# Mutations in a minibinder against a DUF4402 domain-containing protein

The target was a DUF4402 domain-containing protein from Alphaproteobacteria.

Target sequence: MKTHIYSAAGIAALMGLLPGAAAHAASGNASTATGAAAGKVIKPIVLTHTAGAALSFGTFDPGTGGKVIVTTSGAGSVTKAVTFVPGISVTSADQFTLTGGKKQNFSITTTGGAVTNGVNSMAFTTSPSSTSGSTSTTGTFSFTVGGKLTVAGGETGGHYTGSYTATVAYN

Starting binder sequence: SKRKYIMVFAFPDGPEDDPEGMERYESLSAAFDALQQSDDLDAIDAAIESARSLLRDIGPDNPLAAPVRAILNALEEMRREVEAQ

The two are predicted to dock like this:
Amino acid sequence: MKTHIYSAAGIAALMGLLPGAAAHAASGNASTATGAAAGKVIKPIVLTHTAGAALSFGTFDPGTGGKVIVTTSGAGSVTKAVTFVPGISVTSADQFTLTGGKKQNFSITTTGGAVTNGVNSMAFTTSPSSTSGSTSTTGTFSFTVGGKLTVAGGETGGHYTGSYTATVAYN
Amino acid sequence: SKRKYIMVFAFPDGPEDDPEGMERYESLSAAFDALQQSDDLDAIDAAIESARSLLRDIGPDNPLAAPVRAILNALEEMRREVEAQ
Repeated sequence: MKTHIYSAAGIAALMGLLPGAAAHAASGNASTATGAAAGKVIKPIVLTHTAGAALSFGTFDPGTGGKVIVTTSGAGSVTKAVTFVPGISVTSADQFTLTGGKKQNFSITTTGGAVTNGVNSMAFTTSPSSTSGSTSTTGTFSFTVGGKLTVAGGETGGHYTGSYTATVAYN
Repeated sequence: SKRKYIMVFAFPDGPEDDPEGMERYESLSAAFDALQQSDDLDAIDAAIESARSLLRDIGPDNPLAAPVRAILNALEEMRREVEAQ
């Protein structure tokens, strides 16, 4: 099975004059050159979903309604009349790794959405573990996605699914 | 016996990359939904075998692995509940 790839565009060039002018005066090529700003080229930022990870709100009885909350560490909780089914409910946060240029700043956004079984629908929001950060010395960063599901109460039993979008971009 | 299990997964958007797995997952999900109020052990056992077979075929890295495993766990609990009657 292939990993889903989520890509974003960005720019990270901080050069004075073109190609070469500066440090040594006359011969400064400021580079700015075309793609060799300060002597480096910025890699595209690429978001990869971690294999086997999932955003799961678990298995629950909706009762008369409430919320199901999954933290960015994957811990689940419920409010009001919603109850997890003991022994089989497993919550989890989703997980991503991004790769790009070394020590580059980026931002992360995630959307909410709705899950449905074709009859009923429940809205959810998502929360990433970070909304911004910098890539490592090897150009990587990992984050998780939790969420909050709104349960109206009385929904029919069964399997509900839906989708959300995760986006990363250089600053 | 009346059980009401709501199982919820949210997937990130991205290119579809396993249409056969998705078709089998949709079929398994429909069977799971139909079994919510059932004490038919033969039907529950058939769904369990379908879930196990699908897990073997798609592997642990497939995005569908987590929801298929969750369905399997719930079906196994349903089976235990029916046997305990």

All structures and outcomes described here were predicted computationally, and none was tested by experiment.

## Trial 1: F9Y

F9Y probably made binding far weaker than in the starting sequence. Phe9, in the binder's first strand, had rested against target Ala54 and Ser56 while its backbone hydrogen-bonded to target Tyr160 and Gly162. The added hydroxyl may have been difficult to accommodate, but the mutant could not be placed reliably on the target, so the cause remained uncertain.

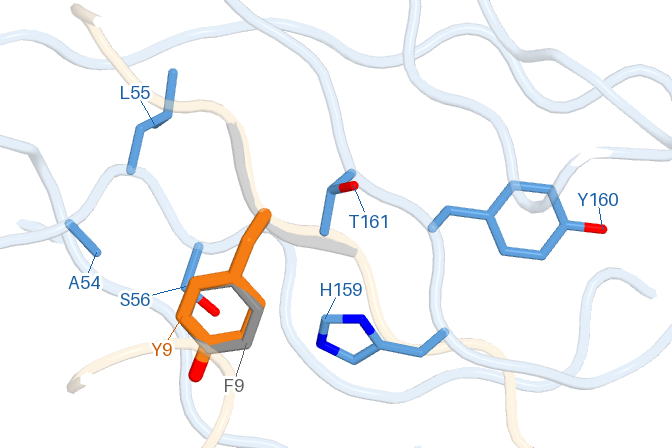
F9Y near target Ala54, Ser56 and Tyr160, with the old side chain in gray, the new one in orange and target residues in blue. These views use one predicted model apiece and draw its polar contacts as dashes; only those that persist from model to model count as bonds in the text.

## Trial 2: V8L

When V8L was made, predicted binding fell sharply. Val8, in the same strand, had formed backbone hydrogen bonds with target Phe57 and Gly58 and sat among target Phe57, Phe60, Val115, Leu149 and Tyr160. No dependable complex emerged with leucine, whose extra carbon may have crowded this hydrophobic pocket. The parent sequence was retained.

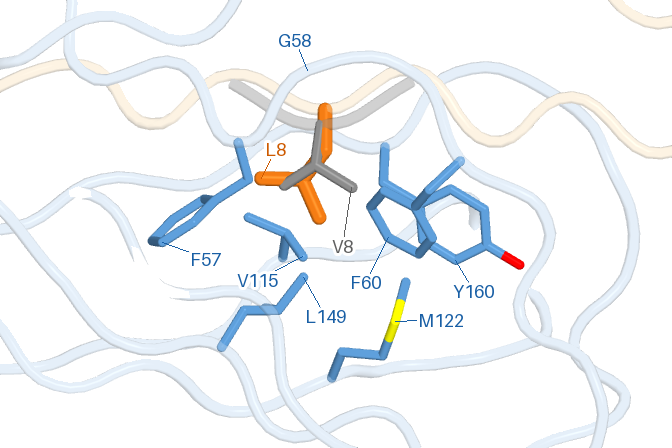
V8L among target Phe57, Phe60, Val115, Leu149 and Tyr160.

## Trial 3: M7I

M7I made the binder a much better partner for the target in the prediction. Like the methionine, Ile7 paired through its backbone with target Gly158 and Tyr160, but it also touched target Thr59. Isoleucine branches at the beta carbon and favors an extended backbone, so it plausibly steadied the strand while adding packing. This variant became the parent sequence.

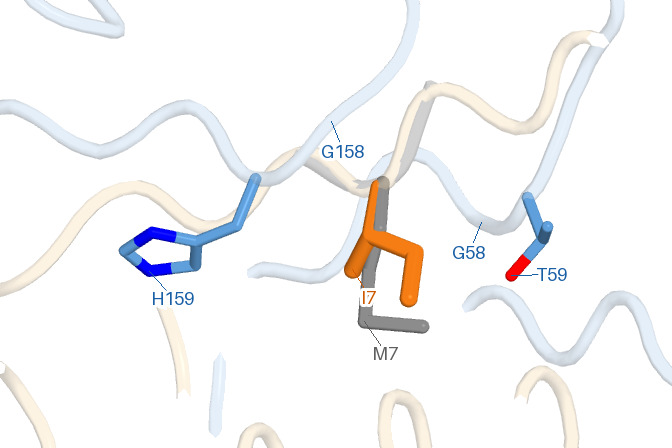
M7I beside target Thr59, Gly158 and His159.

## Trial 4: G14A

With G14A, the binder was expected to bind much as before. Gly14, in the loop after the first strand, had no consistent contact with the target. Alanine reached target Tyr6, and binder Asp17 gained packing and a hydrogen bond with target His4. These additions brought no clear benefit, and the mutation was not kept.

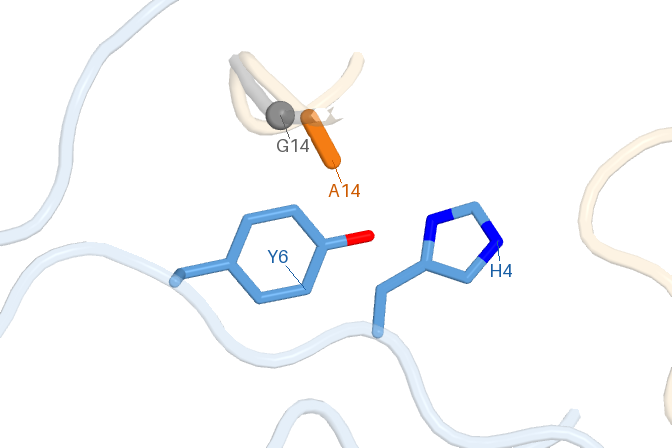
G14A near target His4 and Tyr6.

## Trial 5: F32I

F32I probably loosened binding relative to the parent sequence. Phe32, in the binder's first helix, had lain against target Gly158 and His159, whereas isoleucine only grazed His159. A broad ring probably covered the backbone exposed at the glycine better than a branched chain could. New contacts from binder Ile7 to target His159 and binder Tyr25 to target Thr161 did not compensate, and Phe32 stayed.

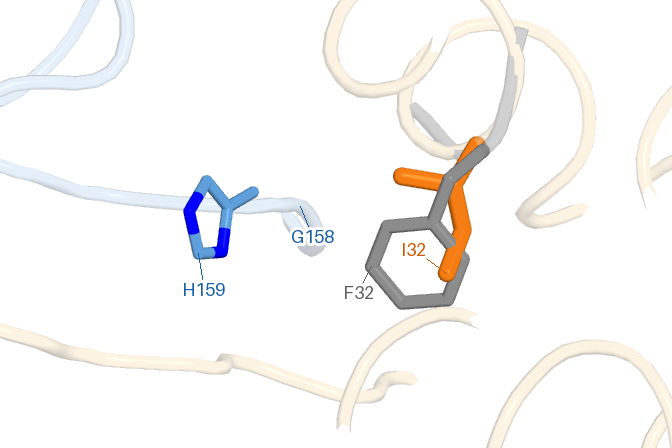
F32I beside target Gly158 and His159.

## Trial 6: A10S+D61Y

When A10S+D61Y was introduced, computed binding dropped steeply. In the first strand, Ser10 preserved the alanine's contacts with target Leu55 and Phe124 and added a hydrogen bond to the backbone of target Gly162. In a binder loop, Tyr61 still touched target Ala51 but lacked the aspartate's backbone bond to target Gly52. The binder also changed position.

Placing a hydroxyl in hydrophobic surroundings may have been costly, as may the bulk added to the loop. The two effects could not be separated, and neither mutation was carried forward.

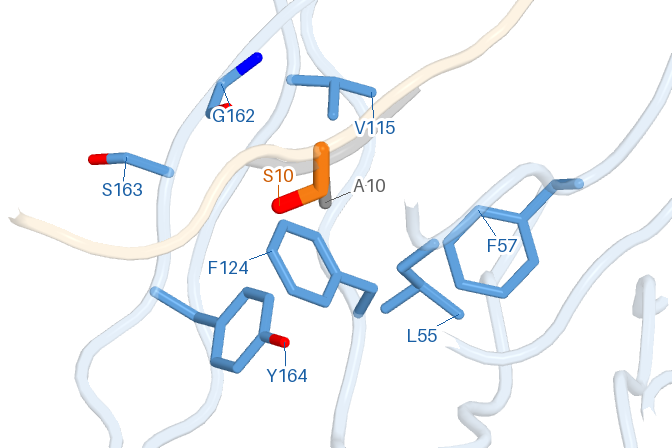
A10S near target Leu55, Phe124 and Gly162.

## Trial 7: V8L

V8L, now in the parent sequence containing Ile7, made the modelled binding far worse. Leucine still met target Phe57, Val115, Leu149 and Tyr160, but lost the valine's contact with target Phe60 and its backbone bond to target Gly58. The binder settled differently: its Ala10 reached target Tyr164, while its Lys4 and Ile6 lost contacts with target Glu155 and Thr156, respectively. The larger side chain appeared to disturb the strand pairing, consistent with trial 2, and Val8 was retained.

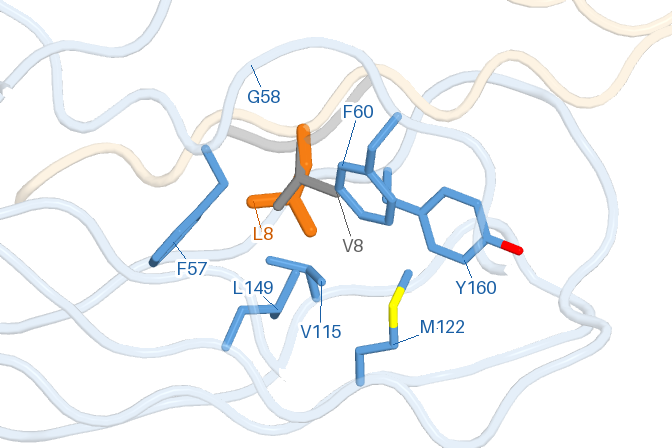
V8L near target Phe57, Gly58, Phe60 and Leu149.

## Trial 8: Y5L+E77Y

With Y5L+E77Y, the binder was predicted to hold the target more tightly. Tyr5, early in the first strand, had touched target Thr59, Val85 and Ile88. Leucine kept only Val85 of these, along with the backbone bond to target Gly158. In the binder's third helix, Glu77 had touched only Ile88, whereas tyrosine covered both Val85 and Ile88.

An aromatic ring probably suited this hydrophobic patch better than a carboxylate, and the smaller leucine may have left it room. Neither mutation was tested alone, so the gain belonged to the pair, which entered the parent sequence.

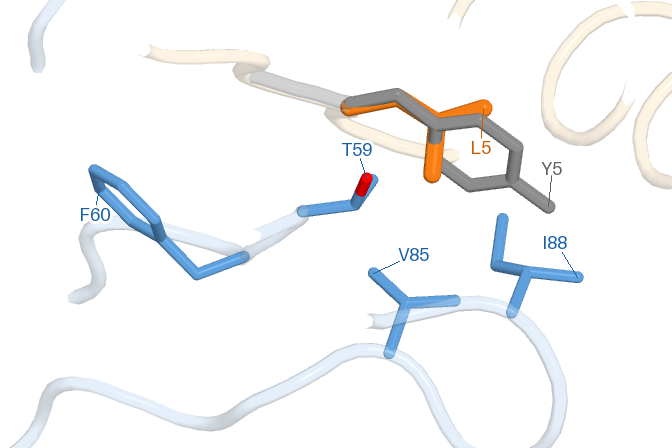
Y5L near target Thr59, Val85 and Ile88.

## Trial 9: P15G+Y77H

P15G+Y77H probably left binding indistinguishable from that of the parent sequence. Pro15, in the loop after the strand, had made a backbone hydrogen bond to target His4; glycine only brushed target His4 and Tyr6. His77 maintained the contacts with target Val85 and Ile88, suggesting that a smaller ring could serve there. Binder Lys4 lost its bond to the backbone of target Glu155. The pair was not adopted.

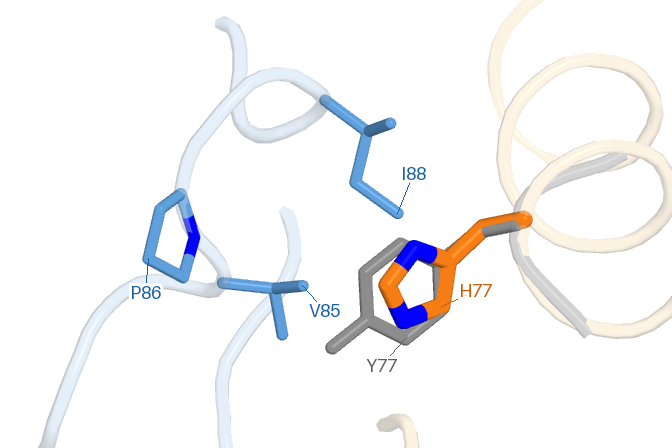
Y77H beside target Val85, Pro86 and Ile88.

## Trial 10: D61V

When D61V was made, predicted binding held steady. The binder's loop aspartate had touched target Met1 and Ala51. Valine kept Ala51, lost Met1 and formed a backbone bond with target Gly52. The charge therefore seemed dispensable, although removing it offered no advantage, and Asp61 remained.

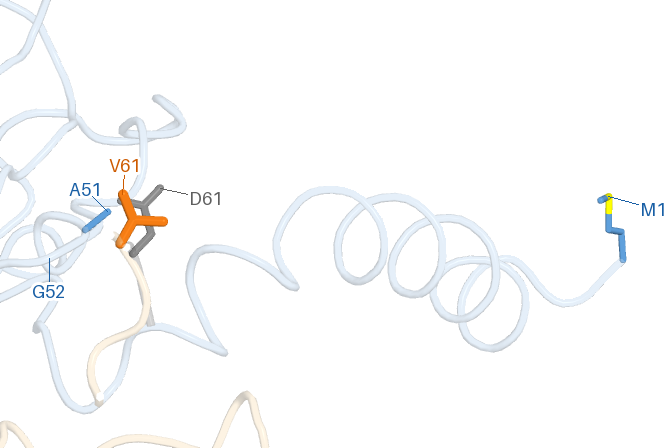
D61V near target Met1, Ala51 and Gly52.

## Trial 11: I7Q+V8W

I7Q+V8W made the computed binding much poorer. Gln7 kept the isoleucine's contacts, added packing with target His159 and hydrogen-bonded to both His159 and target Thr59. Trp8 reached target Phe124, but lost Phe60 and both of the valine's backbone bonds, to target Phe57 and Gly58.

Binder Phe9 and Tyr25 gained contacts with target His159, while binder Ser29 lost its packing and Asp33 a hydrogen bond there. Binder Asp13 also lost its backbone bond to target Tyr164. Disrupted pairing around the bulky tryptophan would agree with the V8L results, although glutamine may have contributed. Both mutations were discarded.

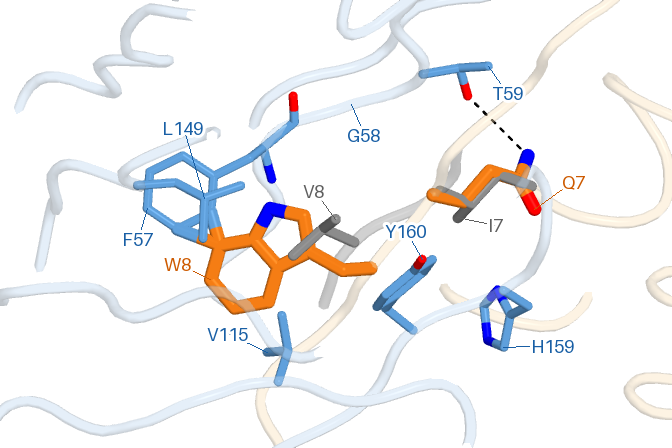
I7Q+V8W near target Phe57, Gly58, Thr59 and His159.

## Trial 12: P15V

With P15V, the binder was expected to bind about as well as the parent sequence. Valine exchanged the proline's backbone bond to target His4 for nonpolar contact with target His49. Together with trial 9, this suggested that the loop position was permissive. Pro15 was kept.

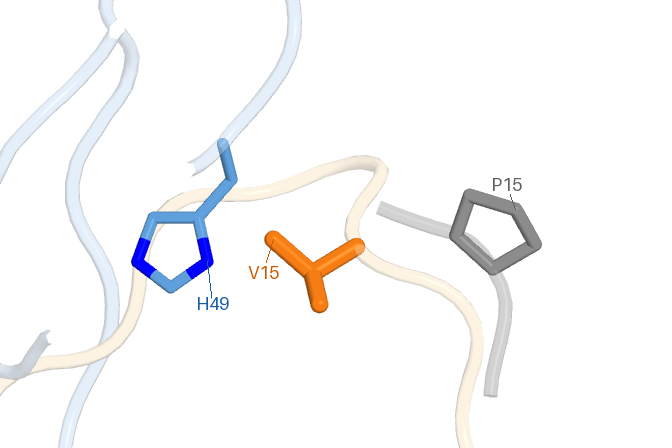
P15V near target His49, with the old binder superimposed on the new pose.

## Trial 13: D13K

D13K probably left binding unchanged. Just beyond the binder's first strand, lysine preserved the aspartate's backbone bond to target Tyr164 and also leaned against target Ser163. Tolerance of a charge reversal suggested that the backbone mattered more here than the side chain. The mutation was not retained.

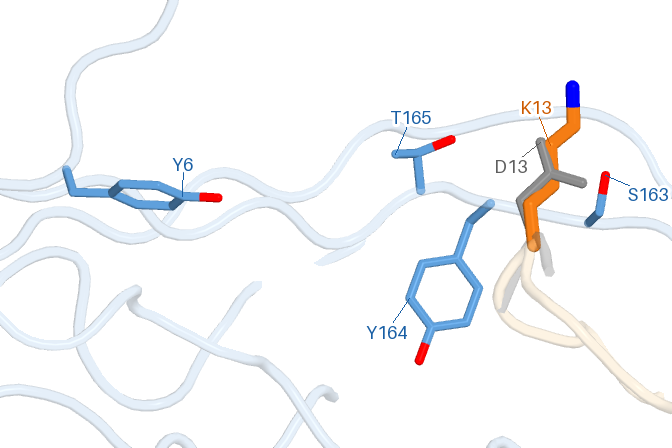
D13K beside target Ser163, Tyr164 and Thr165.

## Trial 14: S29Q

When S29Q was introduced, modelled binding stayed about level. Ser29, in the binder's first helix, had touched target His159, and the longer glutamine added a hydrogen bond to it. Binder Val8 meanwhile lost contact with target Tyr160. The new bond may have merely offset that loss or replaced bonds to water, and the parent sequence stood.

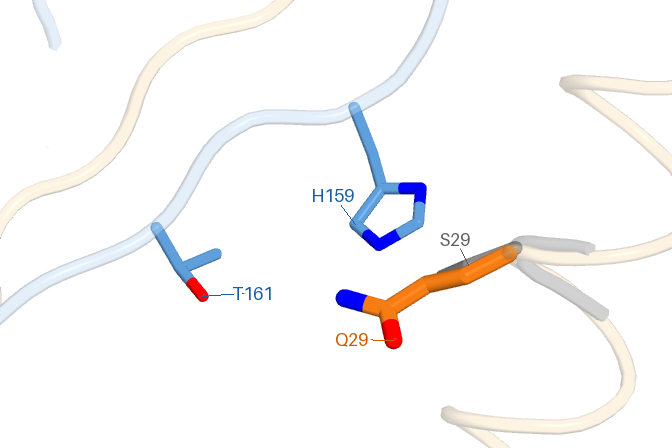
S29Q near target His159 and Thr161.

## Trial 15: D17T

D17T made no appreciable difference to predicted binding. Asp17, in a binder loop, had touched target Lys2 and bonded to it through the backbone, whereas threonine made no lasting target contact. This interaction near the target's N-terminus apparently contributed little, and the mutation was not adopted.

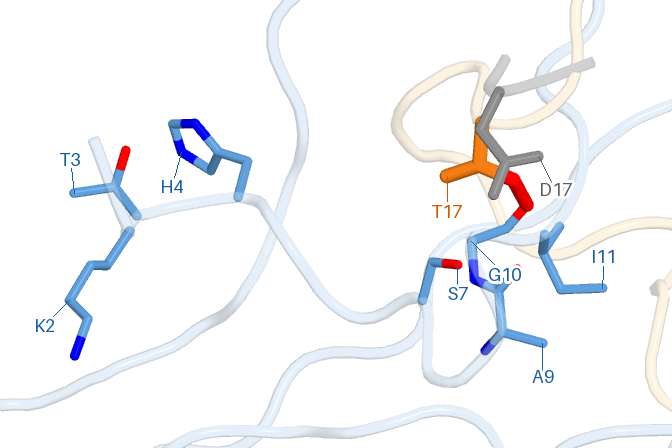
D17T near target Lys2, Thr3 and His4.

## The final design

The best design combined Y5L+M7I+E77Y. It had a confidently modelled interface and was predicted to bind far better than the starting sequence.

Final binder sequence: SKRKLIIVFAFPDGPEDDPEGMERYESLSAAFDALQQSDDLDAIDAAIESARSLLRDIGPDNPLAAPVRAILNALEYMRREVEAQ

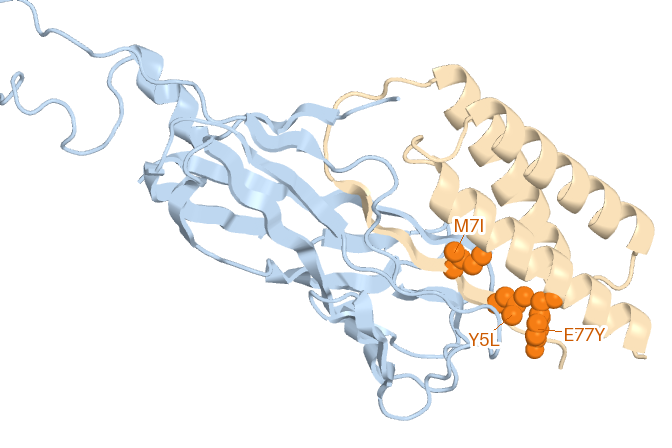
The final complex, with the target in pale blue, the binder in pale orange and side chains that differ from the start as orange spheres.

## What the predictions favored

The predictions favored a binder strand, residues 5 to 12, paired with target Leu55 to Phe60 on one side and Gly158 to Tyr164 on the other. Binder Ile6, Val8, Ala10 and Pro12 met mainly hydrophobic target residues. The preferred side chains were beta-branched isoleucine at position 7, compact valine at position 8 and phenylalanine at position 9. Outside the strand, the predictions favored binder Phe32 over target Gly158 and His159, and Leu5 together with a ring at position 77 against target Val85 and Ile88.

The changes to avoid were enlarging position 8, adding a hydroxyl at position 9, replacing the ring at position 32 with isoleucine, and the combinations A10S+D61Y and I7Q+V8W. Binder positions 13, 14, 15, 17 and 29 tolerated the substitutions tried, as did position 61 with valine, but extra contacts there did not improve predicted binding.